# Reading a minibinder's interface with hypoxanthine phosphoribosyltransferase

The binder covers a largely nonpolar surface of hypoxanthine phosphoribosyltransferase from Planctomycetota, comprising one face of a helix, a short strand and loops dotted with prolines.

Target sequence: MMNDDTEKNQNTIEHENITVLIDEDRIARRVAELAARIESDLGSLEGEITLVPIMTGSMLFVSDLIRRLKLPLRIAPVTVQSYPGTATTSRGAHLQTPIPEVLRDSHVVLVDDILDSGGTLSMLRRLVEAVEPRSIRACVLLDKQVERSHEVGCEYAGFEIADEFVVGYGLDHDGLYRNLPFIGTLKALEHD

Starting binder, 64 residues: MSEKERLLAEAIDLMEENKDYLPNRDELIEVLKGMSVEELKEVVGFLKVFVEVAERWRRARGRR

Here is the predicted structure of the unmutated complex.
Amino acid sequence: MMNDDTEKNQNTIEHENITVLIDEDRIARRVAELAARIESDLGSLEGEITLVPIMTGSMLFVSDLIRRLKLPLRIAPVTVQSYPGTATTSRGAHLQTPIPEVLRDSHVVLVDDILDSGGTLSMLRRLVEAVEPRSIRACVLLDKQVERSHEVGCEYAGFEIADEFVVGYGLDHDGLYRNLPFIGTLKALEHD
Amino acid sequence: MSEKERLLAEAIDLMEENKDYLPNRDELIEVLKGMSVEELKEVVGFLKVFVEVAERWRRARGRR
Repeated sequence: MMNDDTEKNQNTIEHENITVLIDEDRIARRVAELAARIESDLGSLEGEITLVPIMTGSMLFVSDLIRRLKLPLRIAPVTVQSYPGTATTSRGAHLQTPIPEVLRDSHVVLVDDILDSGGTLSMLRRLVEAVEPRSIRACVLLDKQVERSHEVGCEYAGFEIADEFVVGYGLDHDGLYRNLPFIGTLKALEHD
Repeated sequence: MSEKERLLAEAIDLMEENKDYLPNRDELIEVLKGMSVEELKEVVGFLKVFVEVAERWRRARGRR
């Protein structure tokens, strides 16, 4: 009936390609530690504090993070679009939402789920710096151990991970696995 | 009403309740209109948490 999709058999997808890398309890403990460090650093500062999470992969992370932040703050989510190169020239991330002017004179914390190449975080730092915040910091849950094309600063990093495909806790692959309560690695299929 | 329309309407309602803590609400609404149902579910999930947390923050601010 649905032969193109049934060749993969839906019953075999649910567990065979995913290995738990970071379980739910470890994630919860680490998020609590990150929240405590953010509060320790920012809690005595004068001025507004604004989190800038990058949608949508960071939404579970930022939800758990703000539950642990007793510090009143503002949240200004943004989204980024990758532009594929039309020729051999350039590919880049571009901000789909405007940088909020309210970030001026604010202590800004950029929040992302995973630091990979550093391109998105580097671009956002430059854009936010242009509105003259009081300070700018970055928080990521996962710091991939890869050679980076961009030098980036990241003041709060949850876990260092190998250069592998990860899913779960807001991270998806082709729309799958996003709602897993843990972070897992997805095995690469060998194809010609 | 489609599931996407219901999720979008819910997200907009949740954003309005706490706009003081969400200063780029209007721009965000426009982005949400282009999201998939799965992405909207994640945003609504976050906004439900945000509403609970913002109420706690509002009470903490009032004690100062």

All structures and binding effects here are computed predictions, with no experimental measurements behind them. Each variant is built from and compared with the current lead, initially the starting design.

## 1. F46T

Phe46, in the binder's third helix, rests against target Met59, Val62, Ser63 and Ile75. Does F46T affect binding?

It seems to: predicted binding weakens sharply. Thr46 keeps Met59 and hydrogen-bonds to Ser63 but loses Val62 and Ile75, probably because it is too small to cover this nonpolar patch.

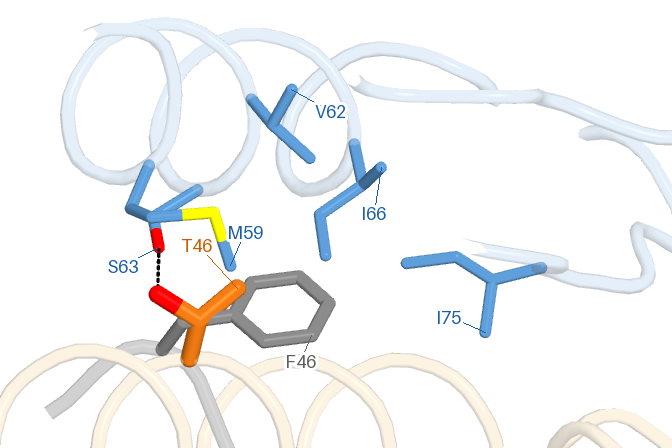
F46T beside target Met59, Val62, Ser63 and Ile75, with the old side chain gray, the new one orange and target residues blue. In every panel, a dashed line is a polar contact in that particular model; the discussion ignores those that don't recur across predictions.

## 2. L28V

Leu28, in the binder's second helix, touches target Met55 and Pro77. Does L28V make the binder less effective?

No, it is predicted to be about equally effective, and the lead stands. Valine keeps both partners, suggesting that a shorter hydrophobic side chain suffices.

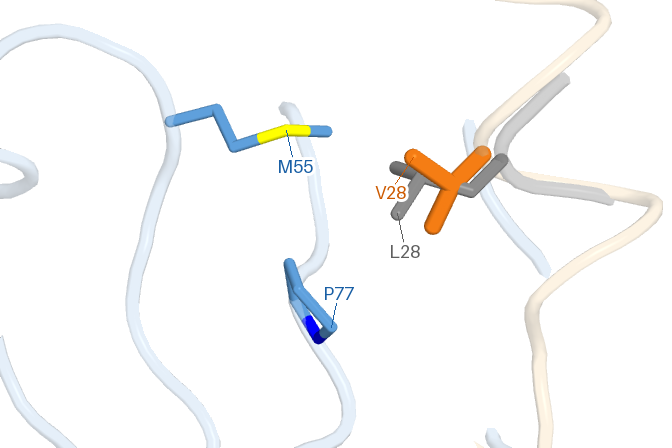
L28V beside target Met55 and Pro77.

## 3. N24D/L28M/V31L/A60D

Binder Asn24 hydrogen-bonds to the backbone of target Pro77. Leu28 touches target Met55 and Pro77, Val31 meets Thr79 and Thr97, and Ala60 has no steady partner. Does N24D/L28M/V31L/A60D leave binding better or worse?

Much worse, by prediction, with no reliable placement of the binder. Aspartate lacks asparagine's side-chain hydrogen-bond donor, which may matter, but the four effects cannot be separated.

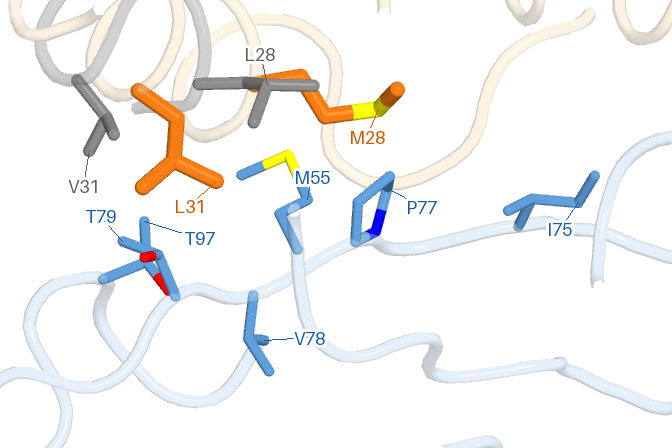
V31L and L28M overlaid on the lead's pose, near target Met55, Pro77, Thr79 and Thr97.

## 4. E27H

Glu27, in the binder's second helix, lies against target Pro98. What happens if we introduce E27H?

Predicted binding stays put, as does the lead. Histidine also touches Pro98, so this contact apparently needs no negative charge.

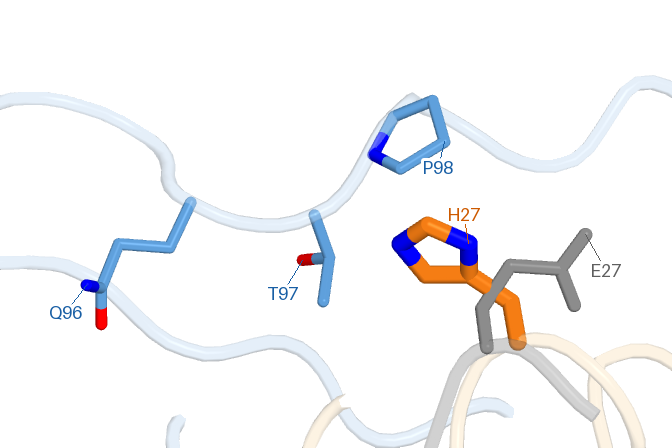
E27H beside target Gln96, Thr97 and Pro98.

## 5. L22R/F46I/E52Q/R61Q

Binder Leu22 touches target Pro77 from a loop, and Phe46 covers the patch around Val62. Binder Glu52 and Arg61 only graze target Arg67 and Glu48, respectively. Does L22R/F46I/E52Q/R61Q alter binding?

Apparently so: modelled binding falls steeply, and no dependable arrangement emerges. Losing the ring and putting charge beside Pro77 are plausible causes, neither tested alone here.

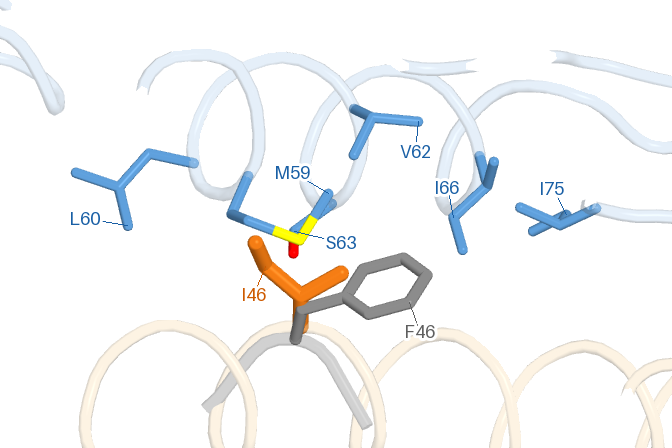
F46I overlaid on the lead's pose, near target Met59, Val62 and Ile75.

## 6. W57I

Trp57, in the binder's third helix, hydrogen-bonds to the backbone of target Leu69 and contacts Leu71, Pro72 and Leu73. Does W57I render the binder less effective?

Yes, far less effective in the prediction. Ile57 retains only Pro72. Hydrophobicity alone seems a poor substitute for a broad ring carrying a hydrogen-bond donor.

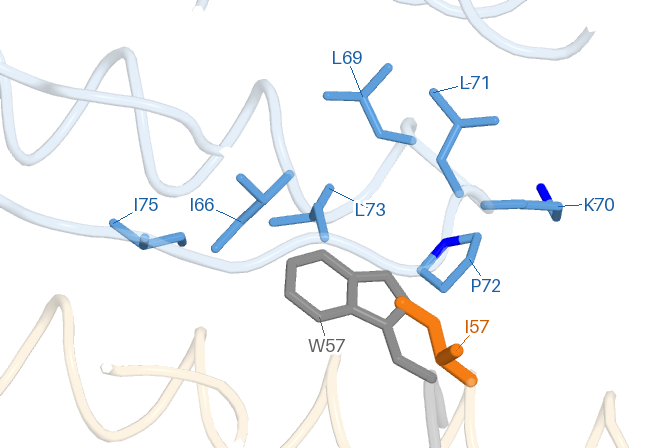
W57I beside target Leu69, Leu71, Pro72 and Leu73.

## 7. V31A

Val31, in the binder's second helix, presses against target Thr79 and Thr97. Is binding better or worse with V31A?

Predicted binding is better, and this variant becomes the current lead. Ala31 merely brushes the two threonines. The contacts do not explain the gain, though a smaller side chain might relieve crowding.

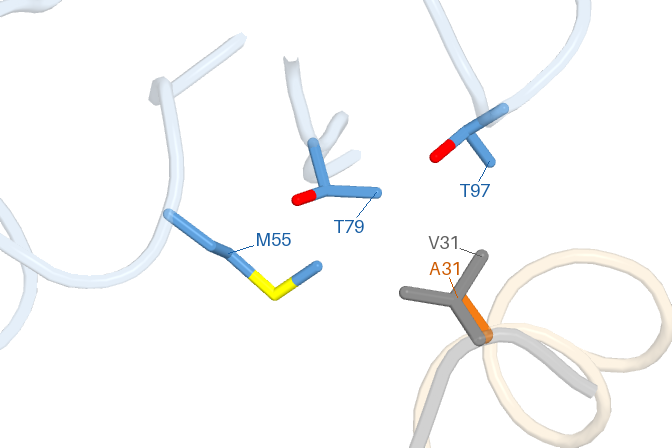
V31A beside target Met55, Thr79 and Thr97.

## 8. S2T

Ser2, near the binder's amino terminus, has no lasting target contact. What does S2T do to binding?

Computed binding holds steady, and the mutation is left behind. Thr2 likewise finds no partner, which probably explains the indifference.

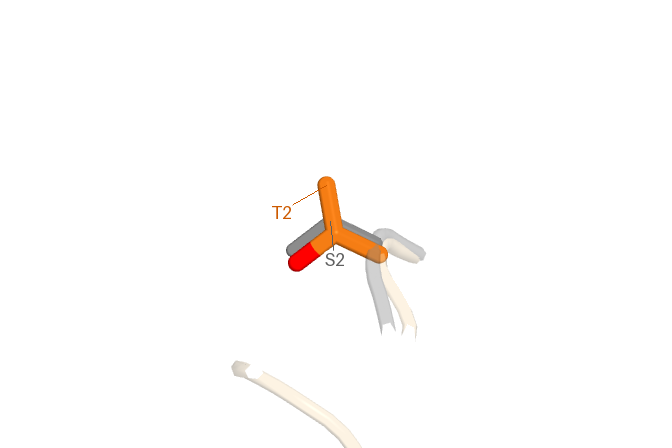
S2T, with no target residue close enough to draw.

## 9. Y21E/V49N/F50I/W57Y

Binder Tyr21 shares a backbone hydrogen bond with target Ile75, which Phe50 also touches. Val49 meets target Ser63, Ile66 and Arg67, while Trp57 lines the Pro72 loop. Does Y21E/V49N/F50I/W57Y affect binding?

It seems to: predicted binding weakens greatly. Glu21 and Ile50 keep their Ile75 contacts, and Asn49 hydrogen-bonds to Ser63 and Arg67 but loses Ile66. Tyr57 touches only target Leu71 and Pro72, without tryptophan's hydrogen bonds. The new polar contacts apparently cannot repay the combined losses.

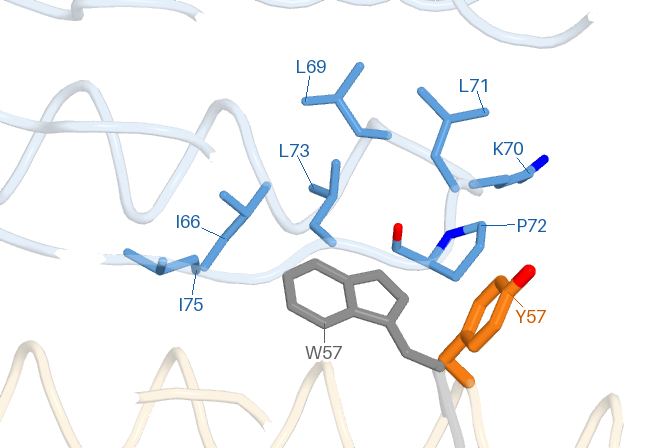
W57Y beside target Leu69, Leu71 and Pro72.

## 10. W57D

In the current lead, Trp57 spans target Ile66, Leu71, Pro72, Leu73 and Ile75 and hydrogen-bonds to the backbones of Leu69 and Leu71. Is the binder less effective with W57D?

Yes, it is predicted to be less effective. Asp57 keeps only Pro72, again suggesting that the lost ring matters. A salt bridge appears elsewhere, between binder Glu42 and target Arg178, without rescuing the variant.

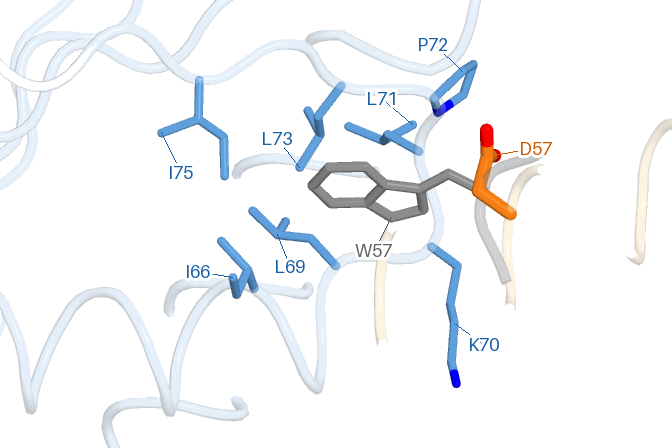
W57D beside target Ile66, Leu71, Pro72 and Ile75.

## 11. E42D

Glu42, in the binder's third helix, leans on target Arg178. Does E42D leave binding better or worse?

Neither: modelled binding looks about equal, so the lead keeps glutamate. Asp42 forms a salt bridge with Arg178, and binder Arg56 adds hydrogen bonds to the target backbone. The cost of shedding water may offset these gains.

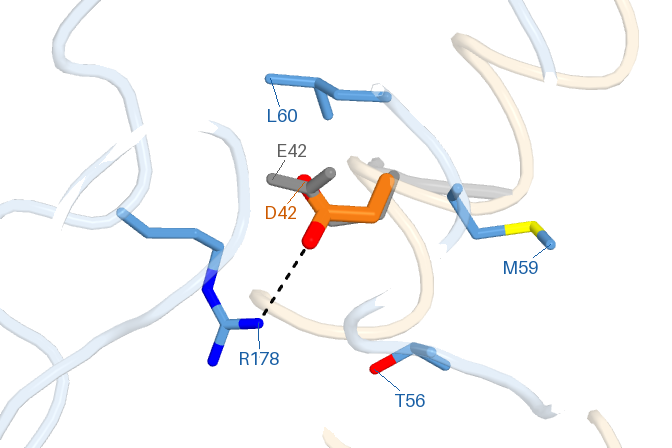
E42D beside target Thr56, Met59 and Arg178.

## 12. Y21V/L22F/V43T/F46I

Binder Tyr21 pairs with the backbone of target Ile75, and Leu22 touches Pro77. Val43 skims target Met55 and Thr56, while Phe46 covers Met59, Val62 and Ile75. What happens with Y21V/L22F/V43T/F46I?

Predicted binding drops steeply. Val21 touches Ile75 without the backbone bond, Phe22 leaves Pro77, Thr43 meets Met55, and Ile46 retains only Met59. That last loss echoes F46T, although the disturbed binder loop may also contribute.

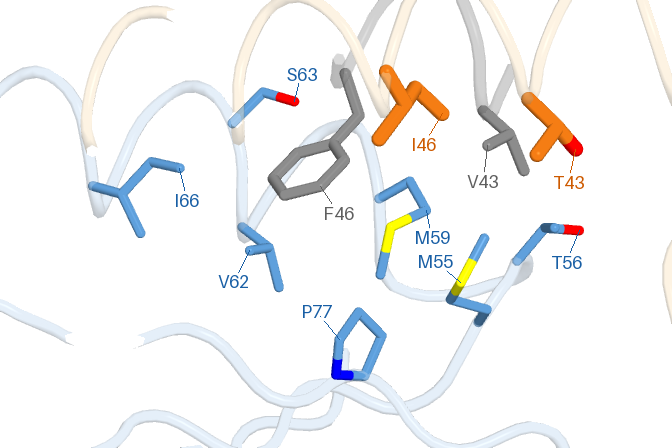
F46I and V43T beside target Met55, Thr56, Met59 and Val62.

## 13. L32V/A60I/R61D/G62R

At the end of the binder's third helix, Ala60 grazes target Pro72 and Arg61 rests on it. Binder Leu32 and Gly62 lack steady target partners. Does L32V/A60I/R61D/G62R change binding?

It seems to: predicted binding improves, and all four mutations join V31A in the current lead. Ile60 and Asp61 contact Pro72, while Val32 and Arg62 remain unengaged. Binder Phe50 gains target Ile66, and Arg56 adds hydrogen bonds to the backbones of Ile66 and Leu69. Fuller packing around the proline may help, but no single mutation can be credited.

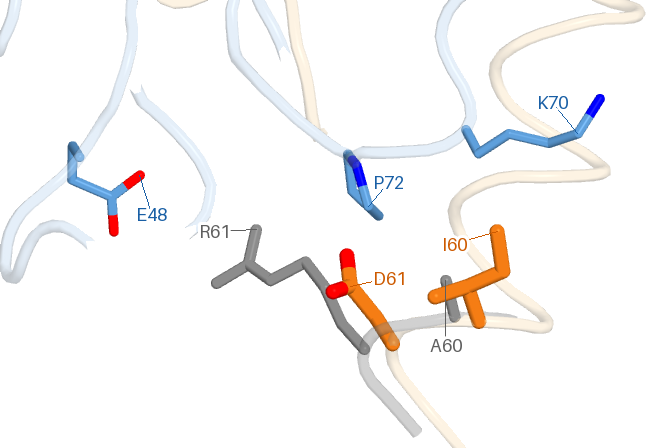
R61D and A60I beside target Glu48, Lys70 and Pro72.

## 14. L22E/N24E/E39V/E42D

Binder Leu22 and Asn24 engage target Pro77, while Glu39 and Glu42 touch target Thr56 and Arg178, respectively. Does L22E/N24E/E39V/E42D make the binder less effective?

Yes, much less by prediction, and its position becomes uncertain. E42D was tolerated alone earlier, so suspicion falls on the others, perhaps the two new charges beside a nonpolar surface.

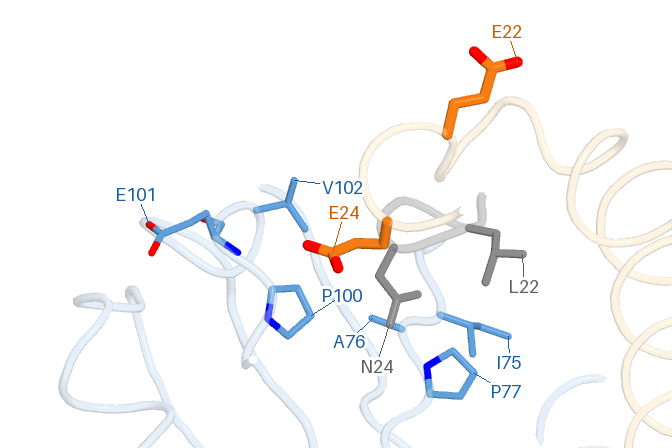
N24E and L22E overlaid on the lead's pose, near target Ala76, Pro77 and Pro100.

## 15. N24Y/F46L/F50Y/V53L

Binder Asn24 contacts target Ala76, Pro77 and Pro100. Phe46, Phe50 and Val53 together cover target Met59, Val62, Ile66, Arg67 and Ile75. Is binding better or worse after N24Y/F46L/F50Y/V53L?

Far worse, as modelled, and the binder docks differently. Tyr24 takes over the patch around target Val62, Leu46 shifts toward Leu60, Tyr50 hydrogen-bonds to Asp64, and Leu53 reaches Tyr169 and Pro181. Together, the new side chains probably fit the original arrangement poorly.

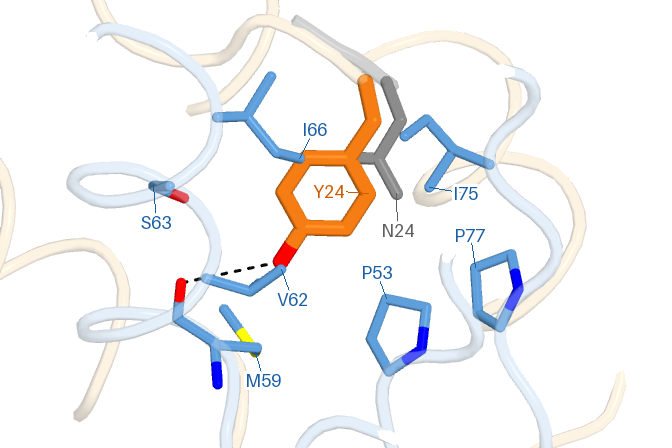
N24Y with the two binders superimposed, near target Met59, Val62, Ile66 and Ile75.

## 16. M35F

Met35, in a binder loop, lies against target Met55 and Thr56. What happens if we introduce M35F?

Expected binding stays about the same, and the lead is retained. Phenylalanine keeps both partners, suggesting that either hydrophobic side chain serves.

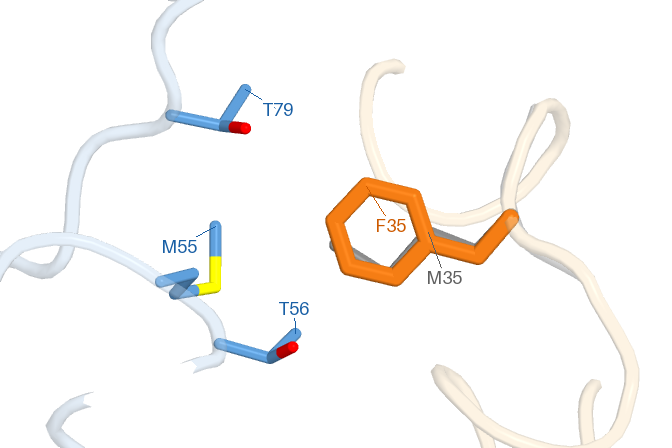
M35F beside target Met55, Thr56 and Thr79.

## The resulting design and the target's preferences

The best design carries V31A/L32V/A60I/R61D/G62R and is predicted to bind better than the start, with a confidently modelled interface.

Final sequence: MSEKERLLAEAIDLMEENKDYLPNRDELIEAVKGMSVEELKEVVGFLKVFVEVAERWRRIDRRR

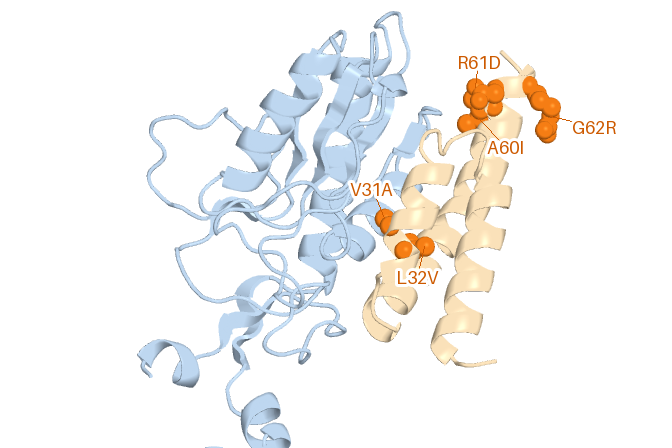
The final complex, with the target pale blue, the binder pale orange and side chains that differ from the start as orange spheres.

The predictions favor two aromatic anchors on the binder: Phe46 against target Met59, Val62 and Ile75, and Trp57 packing along the Pro72 loop while hydrogen-bonding to its backbone. Both are supported by single mutations. Between them, nonpolar Val49, Phe50 and Val53 cover the target helix, and Arg56 bonds to the target backbone. Combined mutations suggest, less directly, keeping hydrophobic Leu22 and the Asn24 amide beside target Pro77.

The models also favor small alanine over valine at binder position 31, and possibly a larger hydrophobic residue at 60. Positions 27, 28, 35 and 42 tolerate the replacements tried singly. The predictions argue against shrinking either anchor, adding charge at 22 or 24, and trading nonpolar packing for extra polar contacts.